# A nanobody against an actinomycete antibiotic biosynthesis monooxygenase

This site poses the problem of covering a largely nonpolar patch while satisfying the polar groups around it. Leucine, isoleucine and proline side chains lie between a helical stretch and a strand, bordered by an aspartate and exposed backbone. The target is an antibiotic biosynthesis monooxygenase from Actinomycetes, and the binder is a nanobody. All structures and binding outcomes here are predictions, with no measured affinities behind them.

Target sequence: MTEVSTVAVIIAKPGSSAEVERALRDLVEASHAEPGCLHYSLHRGLPDPNLFFTVEKWGSQGDLDAHLGSSHVAAALTAAGTLLAAPPNIMPAEPLTVGDPDKGVF

Starting nanobody: QVQLQESGGGLVEAGGSLRLSCLGSGLTEPFLWVGWFRQAPGKEREFVASIVWRSGKTNYADSVKGRFTISRDNAKNTVYLQMSSLKPEDTAVYYCAGMGGREGGVWGQGTQVTVSS

Predicted starting complex, target first:
Amino acid sequence: MTEVSTVAVIIAKPGSSAEVERALRDLVEASHAEPGCLHYSLHRGLPDPNLFFTVEKWGSQGDLDAHLGSSHVAAALTAAGTLLAAPPNIMPAEPLTVGDPDKGVF
Amino acid sequence: QVQLQESGGGLVEAGGSLRLSCLGSGLTEPFLWVGWFRQAPGKEREFVASIVWRSGKTNYADSVKGRFTISRDNAKNTVYLQMSSLKPEDTAVYYCAGMGGREGGVWGQGTQVTVSS
């Protein structure tokens, strides 16, 4: 049983960042209620406020699959899908533990 | 180069059926998530249906629940949208989208569906 890390990159069309952020904040709140969600945080790009990304940790691949198939992910795409420059880029990954656990594990 | 190609659109009378196909090419791995969106004239593109490739879990917009079915064929790297009980309101260009591939998110080129009354 292997935990899965995920980074998702979401780029709003110019002028849409506030509405995209709202949809992403709703998505974060719903995702925290999933029993397989170990971490889910939202970030806005400093040089480009239209860029957002999530940093995520799931208890298993099955937990990530459940997230991707959830009603709250579908709701986020309904609310914001037309406001994005491209479909989100979702990058699941294996965590590689290195160094100080307080700094290298999340 | 990763591409998505829709096919199966056309003209159909209300109450009729169509099956759309979304074929992925240039992929070394399937997308994690594939979805259908549509855009009617003068309207914003809206979500229609999605499928998680690995699990087969599906979701649908309320406006199409019970009438549309999304499915996949792993061997053909293809996603289908079976549309039945079509209404004039379903008239739109239908786009497929893939997320979680090696090259990021990809839109297809679109296929026109026209439902006449």
């Amino acid at each position: 049983m292997t935990e899965v890390s995920t980074v998702a990159v979401i780029i709003a069309k110019p002028g849409s960042s506030a509405e995209v952020e709202r949809a992403l904040r709703d998505l974060v709140e719903a995702s925290h209620a999933e029993p397989g969600c170990l971490h889910y945080s939202l970030h806005r790009g400093l040089p480009d406020p239209n860029l957002f990304f999530t940093v995520e940790k799931w208890g298993s691949q099955g937990d990530l699959d459940a997230h991707l198939g959830s009603s709250h992910v579908a709701a986020a795409l309904t609310a914001a899908g037309t406001l994005l420059a491209a479909p989100p880029n979702i990058m699941p990954a294996e965590p590689l533990t290195v160094g100080d656990p307080d700094k290298g594990v999340f | 180069q990763v591409q998505l190609q829709e096919s199966g659109g056309g003209l159909v009378e209300a109450g009729g059926s169509l099956r759309l196909s979304c074929l992925g090419s240039g992929l070394t791995e399937p997308f994690l998530w594939v979805g259908w969106f549509r855009q009617a004239p003068g309207k914003e593109r809206e979500f229609v249906a999605s499928i998680v490739w690995r699990s087969g879990k599906t979701n649908y917009a309320d406006s199409v629940k019970g009438r549309f079915t999304i499915s996949r064929d792993n061997a053909k790297n293809t996603v289908y949208l079976q549309m039945s009980s079509l209404k004039p309101e379903d008239t739109a260009v239908y786009y497929c989208a893939g997320m979680g591939g090696r090259e990021g998110g990809v839109w297809g080129q679109g296929t026109q569906v026209t439902v006449s009354s």

Numbering runs sequentially along each chain and follows no antibody scheme. Target residues are marked as such, and all others are the binder's.

At the start, CDR1 residues L32 and W33 and CDR3 residue M99 cover the patch formed by target L68, L77, I90 and P92. CDR2 follows the target from Q61 to G69, while framework residues R45, F47 and W107 meet target T82, A74/T78 and P87, respectively. Each trial modifies the current lead, initially this design, and is compared with it.

## 1. W33R/V52I

W33 in CDR1 lies against target L68 and L77, and V52 in CDR2 against target D65 and L68. W33R/V52I appears detrimental to predicted binding, so the starting design stays.

R33 keeps target L77 and hydrogen-bonds to the backbone of target L68, while I52 retains only target L68. Nearby contacts shift: E44 gains a salt bridge to target K13, but R45 leaves target T82 and N59 loses its bond to the target G69 backbone. The new polar contacts may not repay the loss of a broad aromatic ring, although I52 could also be responsible.

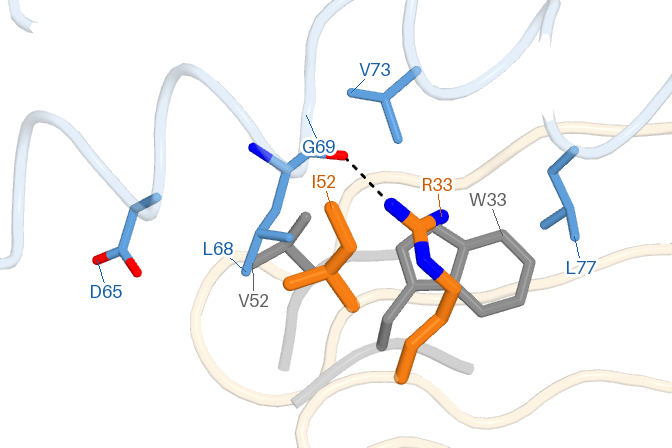
W33R/V52I near target D65, L68 and L77, with old side chains gray, new ones orange and target residues blue. Here and below, any dashes link polar atoms that lie close in one sampled model; the text goes by what most predictions agree on, which may be fewer bonds.

## 2. L32F/G104Y

L32 rests on target P92, and G104 in CDR3 grazes target N89. The L32F/G104Y change is predicted to hurt binding severely and is dropped.

The variant has no reliable bound arrangement to inspect. Either aromatic ring might crowd the region around the target's strand.

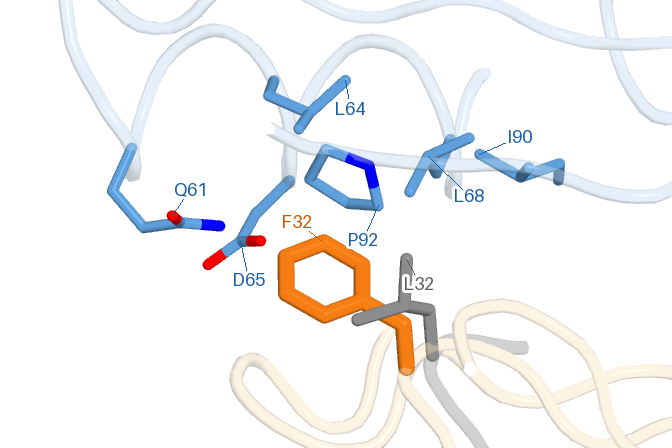
L32F with target L68, I90 and P92.

## 3. V52I/S55L/G105M

V52 and S55 in CDR2 both meet target D65, with V52 also reaching target L68. G105 in CDR3 skims target P87 through N89. Once V52I/S55L/G105M is made, the binder is expected to grip the target far more loosely than the current lead does, and the changes are discarded.

Its placement on the target is uncertain. Leucine in place of a hydroxyl beside an aspartate is a plausible liability, but all three side chains grow.

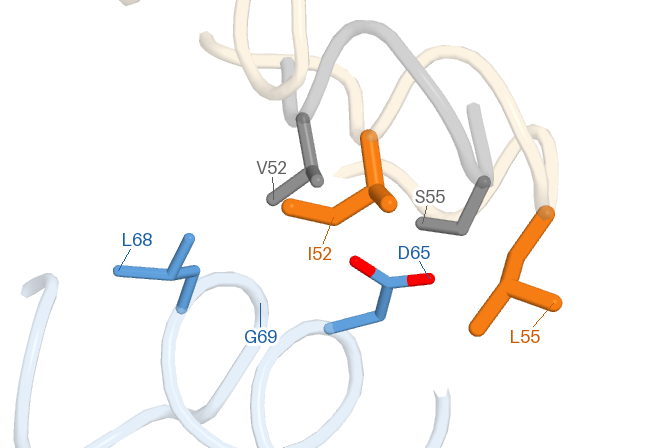
V52I and S55L with target D65, L68 and G69.

## 4. L32I/G104N

L32 contacts target P92, while G104 only brushes target N89. L32I/G104N appears inconsequential for predicted binding, and the starting design remains the lead.

I32 preserves the proline contact, and N104 hydrogen-bonds to target N89. Elsewhere, N59 gains a bond to the target S70 backbone as K57 loses one to target G69. An exposed hydrogen bond may earn little because it replaces bonds to water.

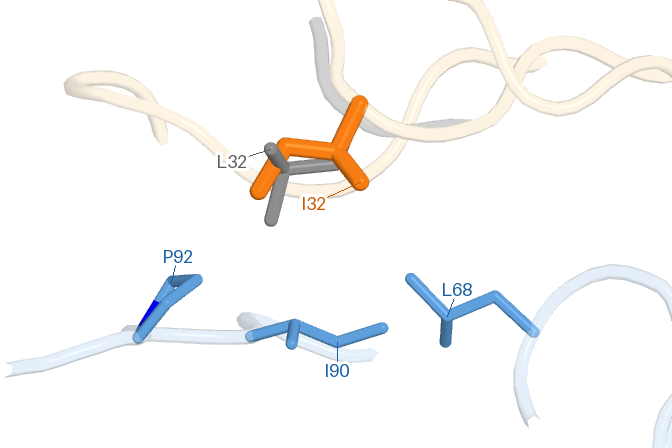
L32I with target L68, I90 and P92.

## 5. K57R/M99L/V106I

K57 in CDR2 lies against target G69 and hydrogen-bonds to its backbone. In CDR3, M99 spans target L77, P88 and I90, and V106 grazes target P87. The K57R/M99L/V106I change helps modelled binding, and all three substitutions enter the lead.

R57 now rests on target A66, L99 keeps target L77 and I90, and I106 remains peripheral. N59 moves its backbone bond from target G69 to target S70, and F47 leaves target T78. Leucine may fill the nonpolar patch with less flexibility to lose than methionine, but the gain belongs to the set.

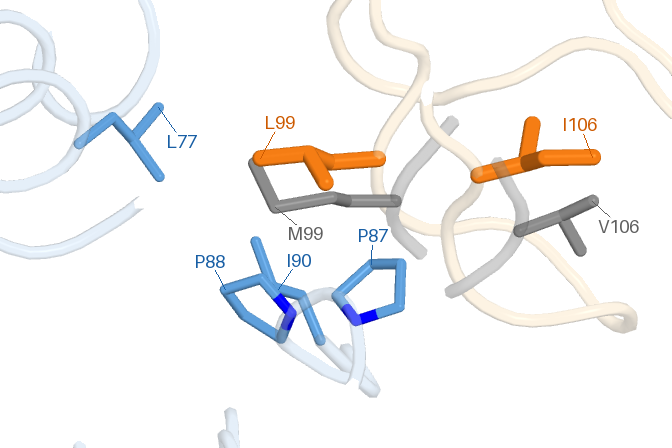
M99L and V106I with target L77, P87, P88 and I90.

## 6. R57H/G100A/G105D

R57 meets target A66. In CDR3, G100 lightly contacts target I90, and G105 target P87 and P88. R57H/G100A/G105D appears strongly detrimental to predicted binding and is not kept.

No dependable complex emerges, so the cause is open. Aspartate would bring charge toward the target's prolines, and replacing two glycines could restrict the loop.

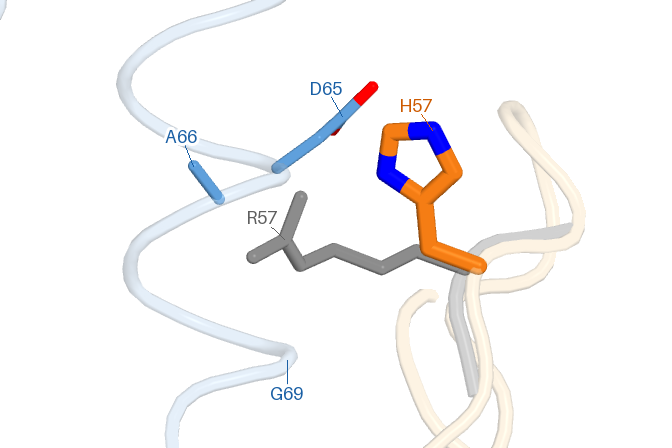
R57H, laid onto the earlier design's pose, with target D65, A66 and G69.

## 7. L32F/S55F/G104S

L32 sits against target P92, S55 against target D65, and G104 at the fringe of target N89. The L32F/S55F/G104S change hurts predicted binding badly, leaving the lead as it is.

The binder cannot be placed with confidence. This echoes trial 2 at position 32 and trial 3 at position 55, suggesting limited room at either, though neither is tested alone.

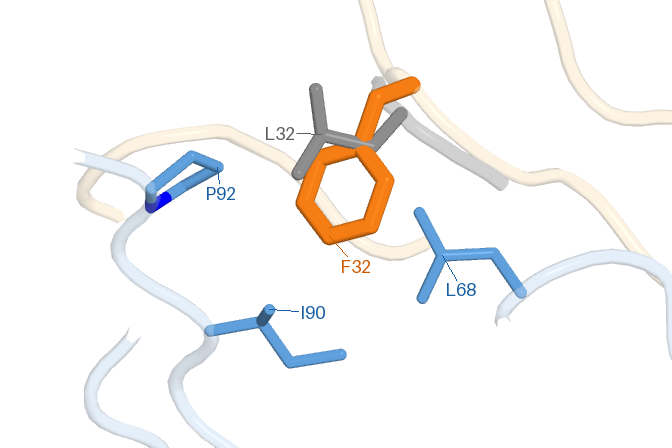
L32F, laid onto the earlier design's pose, with target L68, I90 and P92.

## 8. N59L/G101S

N59 in CDR2 hydrogen-bonds to the target S70 backbone, and G101 in CDR3 has no consistent partner. Once N59L/G101S is made, the binder is predicted to grip more tightly than the current lead does, and both changes carry forward.

L59 lies against target S71, while S101 brushes target N89 through P92. Leucine may bury enough surface to outweigh the lost hydrogen bond, and serine may steady the loop beside the strand. Their contributions cannot be separated.

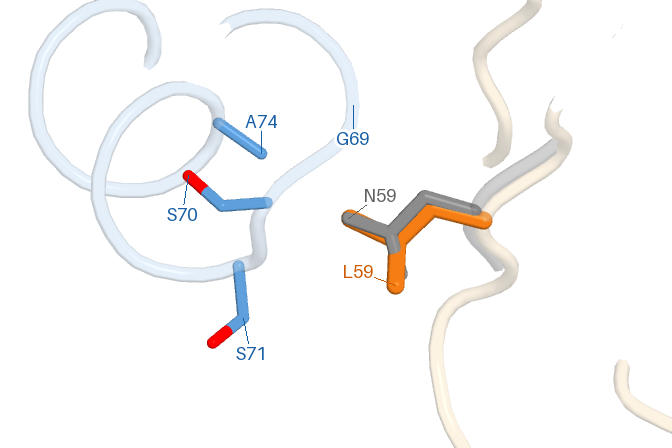
N59L with target G69, S70, S71 and A74.

## 9. V52N/G104L

V52 contacts target D65 and L68, while G104 skims target P88 and N89. V52N/G104L appears highly detrimental to computed binding and is set aside.

The model settles on no trustworthy pose. An amide may suit target L68 poorly, or leucine may crowd CDR3.

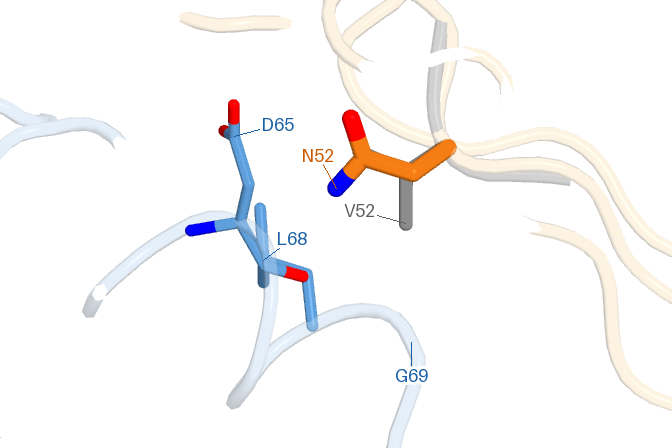
V52N, laid onto the earlier design's pose, with target D65, L68 and G69.

## 10. L99A

L99 bridges target L77 and I90. The L99A change is predicted to hurt binding, so leucine stays.

A99 loses target L77 and only grazes target P87, P88 and I90. A new backbone hydrogen bond between G100 and target P88 does not make up the difference. This single substitution suggests that position 99 needs enough nonpolar bulk to reach across the patch.

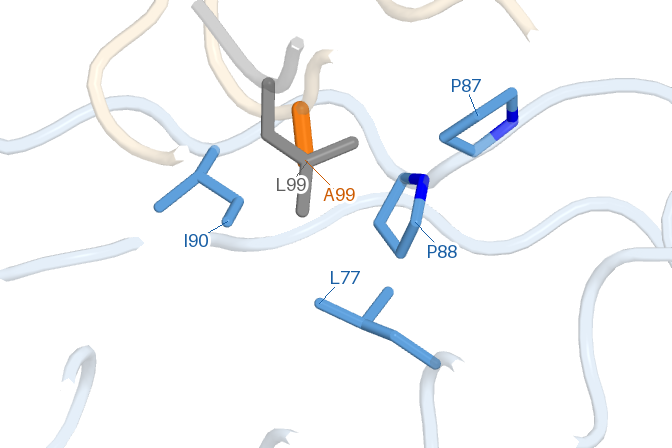
L99A with target L77, P87, P88 and I90.

## 11. G100Q/G105F

G100 brushes target N89 and I90, and G105 shares a backbone hydrogen bond with target P88. Once G100Q/G105F is made, the binder is expected to hold the target more loosely than the current lead does, and neither change is retained.

Q100 finds no lasting partner. F105 keeps the backbone bond and covers target L77, P87 and P88, while S101 and R102 gain hydrogen bonds to target N89. However, L99 loses target L77. The ring may displace an existing contact, offsetting what it adds.

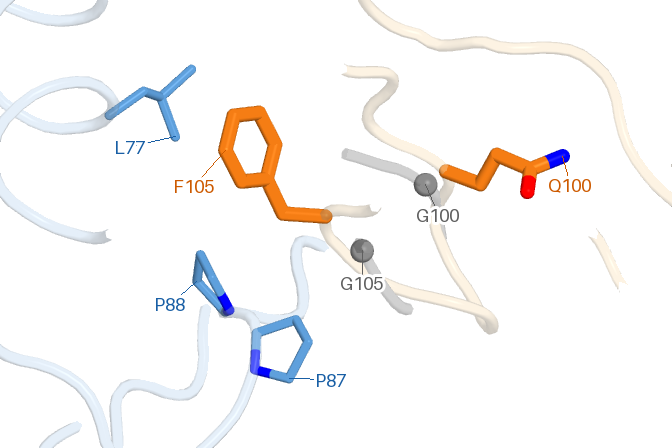
G100Q/G105F with target L77, P87 and P88.

## 12. L32H/S101I/G104R

L32 contacts target I90 and P92. S101 skims target N89 through P92, and G104 target P88 and N89. L32H/S101I/G104R appears very detrimental to predicted binding, and the lead stands.

H32 retains only target P92, I101 stays marginal, and R104 makes no stable contact. Polar histidine may suit this surface less than leucine, but these modest contact differences do not explain so large a drop.

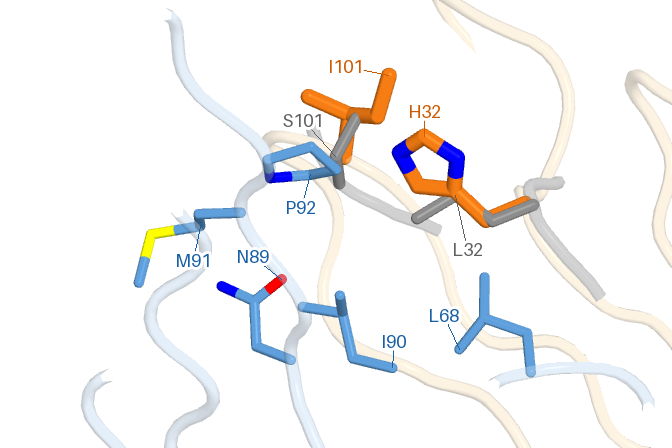
L32H and S101I with target L68 and N89 through P92.

## 13. V52K/R54L

V52 meets target D65 and L68. R54, also in CDR2, rests against target Q61 and D65 and forms a salt bridge with the latter. The V52K/R54L change is computed to hurt binding sharply and is abandoned.

No credible binding mode remains. Lysine apparently cannot compensate for the arginine from this position, where its charge would also sit beside target L68.

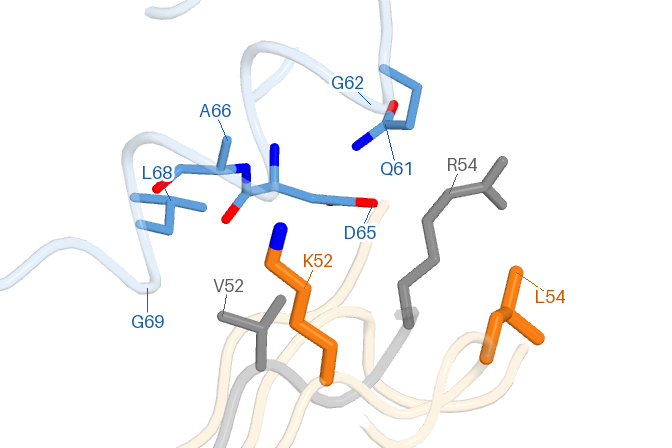
V52K/R54L with target Q61, D65 and L68.

## 14. R102P

R102 in CDR3 has no persistent contact with the target. Once R102P is made, the binder is predicted to grip more tightly than the current lead does, and the change is adopted.

P102 also stays clear of the target, but L32 gains contact with target L68. The benefit is probably indirect: proline may hold this glycine-rich loop in a suitable shape, though removing the charge could also matter.

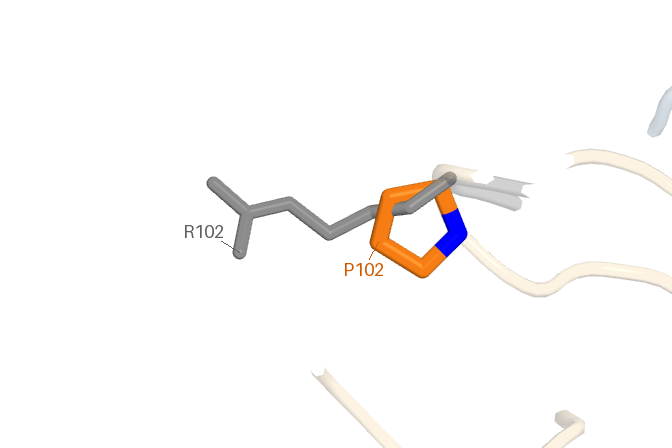
R102P, with no target residue close enough to be drawn.

## 15. L32N/R57S/L59I

L32 now spans target L68 and P92, R57 meets target A66 and G69, and L59 rests on target S71. L32N/R57S/L59I appears severely detrimental to modelled binding and is not carried forward.

N32 merely grazes target L68, S57 disengages, and I59 shifts to target G69 and S70. Framework contacts also go, between F37 and target T78 and between W107 and target P88. Smaller polar residues at 32 and 57 plausibly leave too much of the site uncovered.

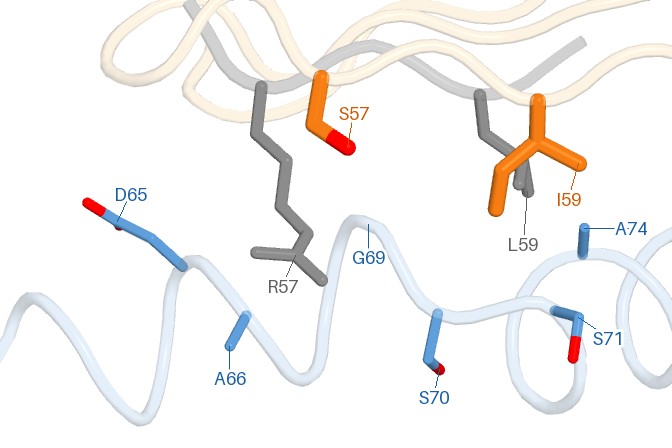
R57S and L59I with target A66, G69, S70 and S71.

## 16. R54N/G104V/G105L

R54 contacts target Q61 and pairs with the charge of target D65. G104 brushes target N89, and G105 target P87 and P88. The R54N/G104V/G105L change greatly hurts predicted binding, so the lead is unchanged.

N54 loses the salt bridge and hardly reaches either partner. V104 meets target P87 and N89, and L105 lies against target P88 with a backbone hydrogen bond. Meanwhile L32 loses target L68, L99 target L77, and W107 target P87. Both the missing charge pair and a displaced CDR3 could contribute.

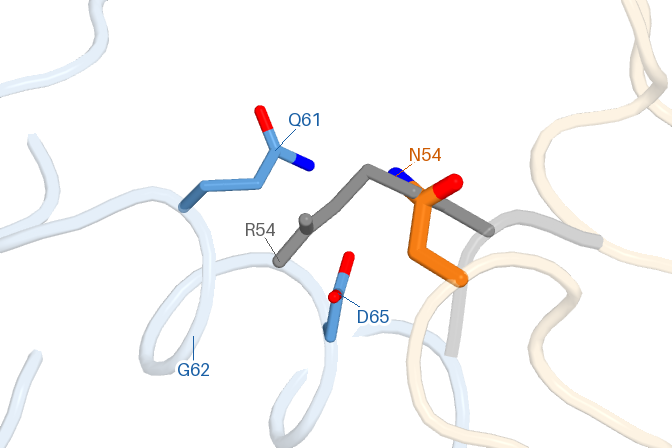
R54N with target Q61, G62 and D65.

## What this target wants

The best design is the lead from trial 14, carrying K57R/N59L/M99L/G101S/R102P/V106I. It is predicted to bind far better than the start, with a confidently modelled interface.

Final nanobody: QVQLQESGGGLVEAGGSLRLSCLGSGLTEPFLWVGWFRQAPGKEREFVASIVWRSGRTLYADSVKGRFTISRDNAKNTVYLQMSSLKPEDTAVYYCAGLGSPEGGIWGQGTQVTVSS

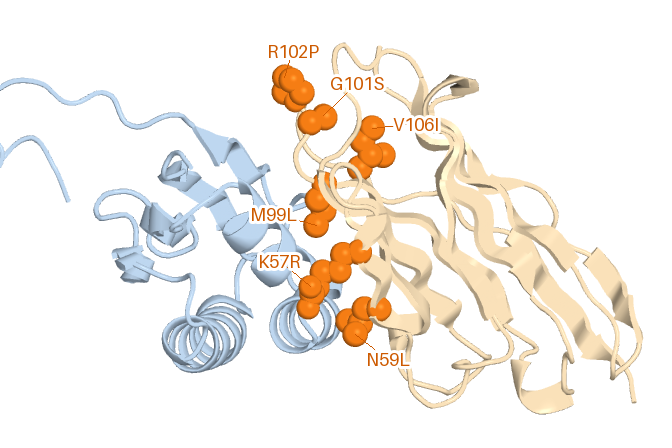
The final complex, with the target pale blue, the binder pale orange and side chains that differ from the start as orange spheres.

The predictions favor nonpolar coverage of target L68, L77, I90 and P92. That means an aliphatic residue at 32, tryptophan at 33, which also hydrogen-bonds to the target L68 backbone, and leucine rather than alanine at 99. Framework residues F37, F47 and W107 extend the coverage to target A74, T78, P87 and P88.

In CDR2, they favor compact V52 and S55 beside the salt bridge from R54 to target D65, with R57 along target A66 and G69 and L59 against target S71. In CDR3, they favor proline at 102 and glycines at 100, 104 and 105, although asparagine at 104 is tolerated alongside I32.

Only L99A and R102P are tested alone, so the other preferences are less certain. The predictions argue against aromatic or polar residues at 32, replacing V52 or R54, bulk at 55, and large CDR3 side chains that add contacts at the expense of those on target L68 and L77.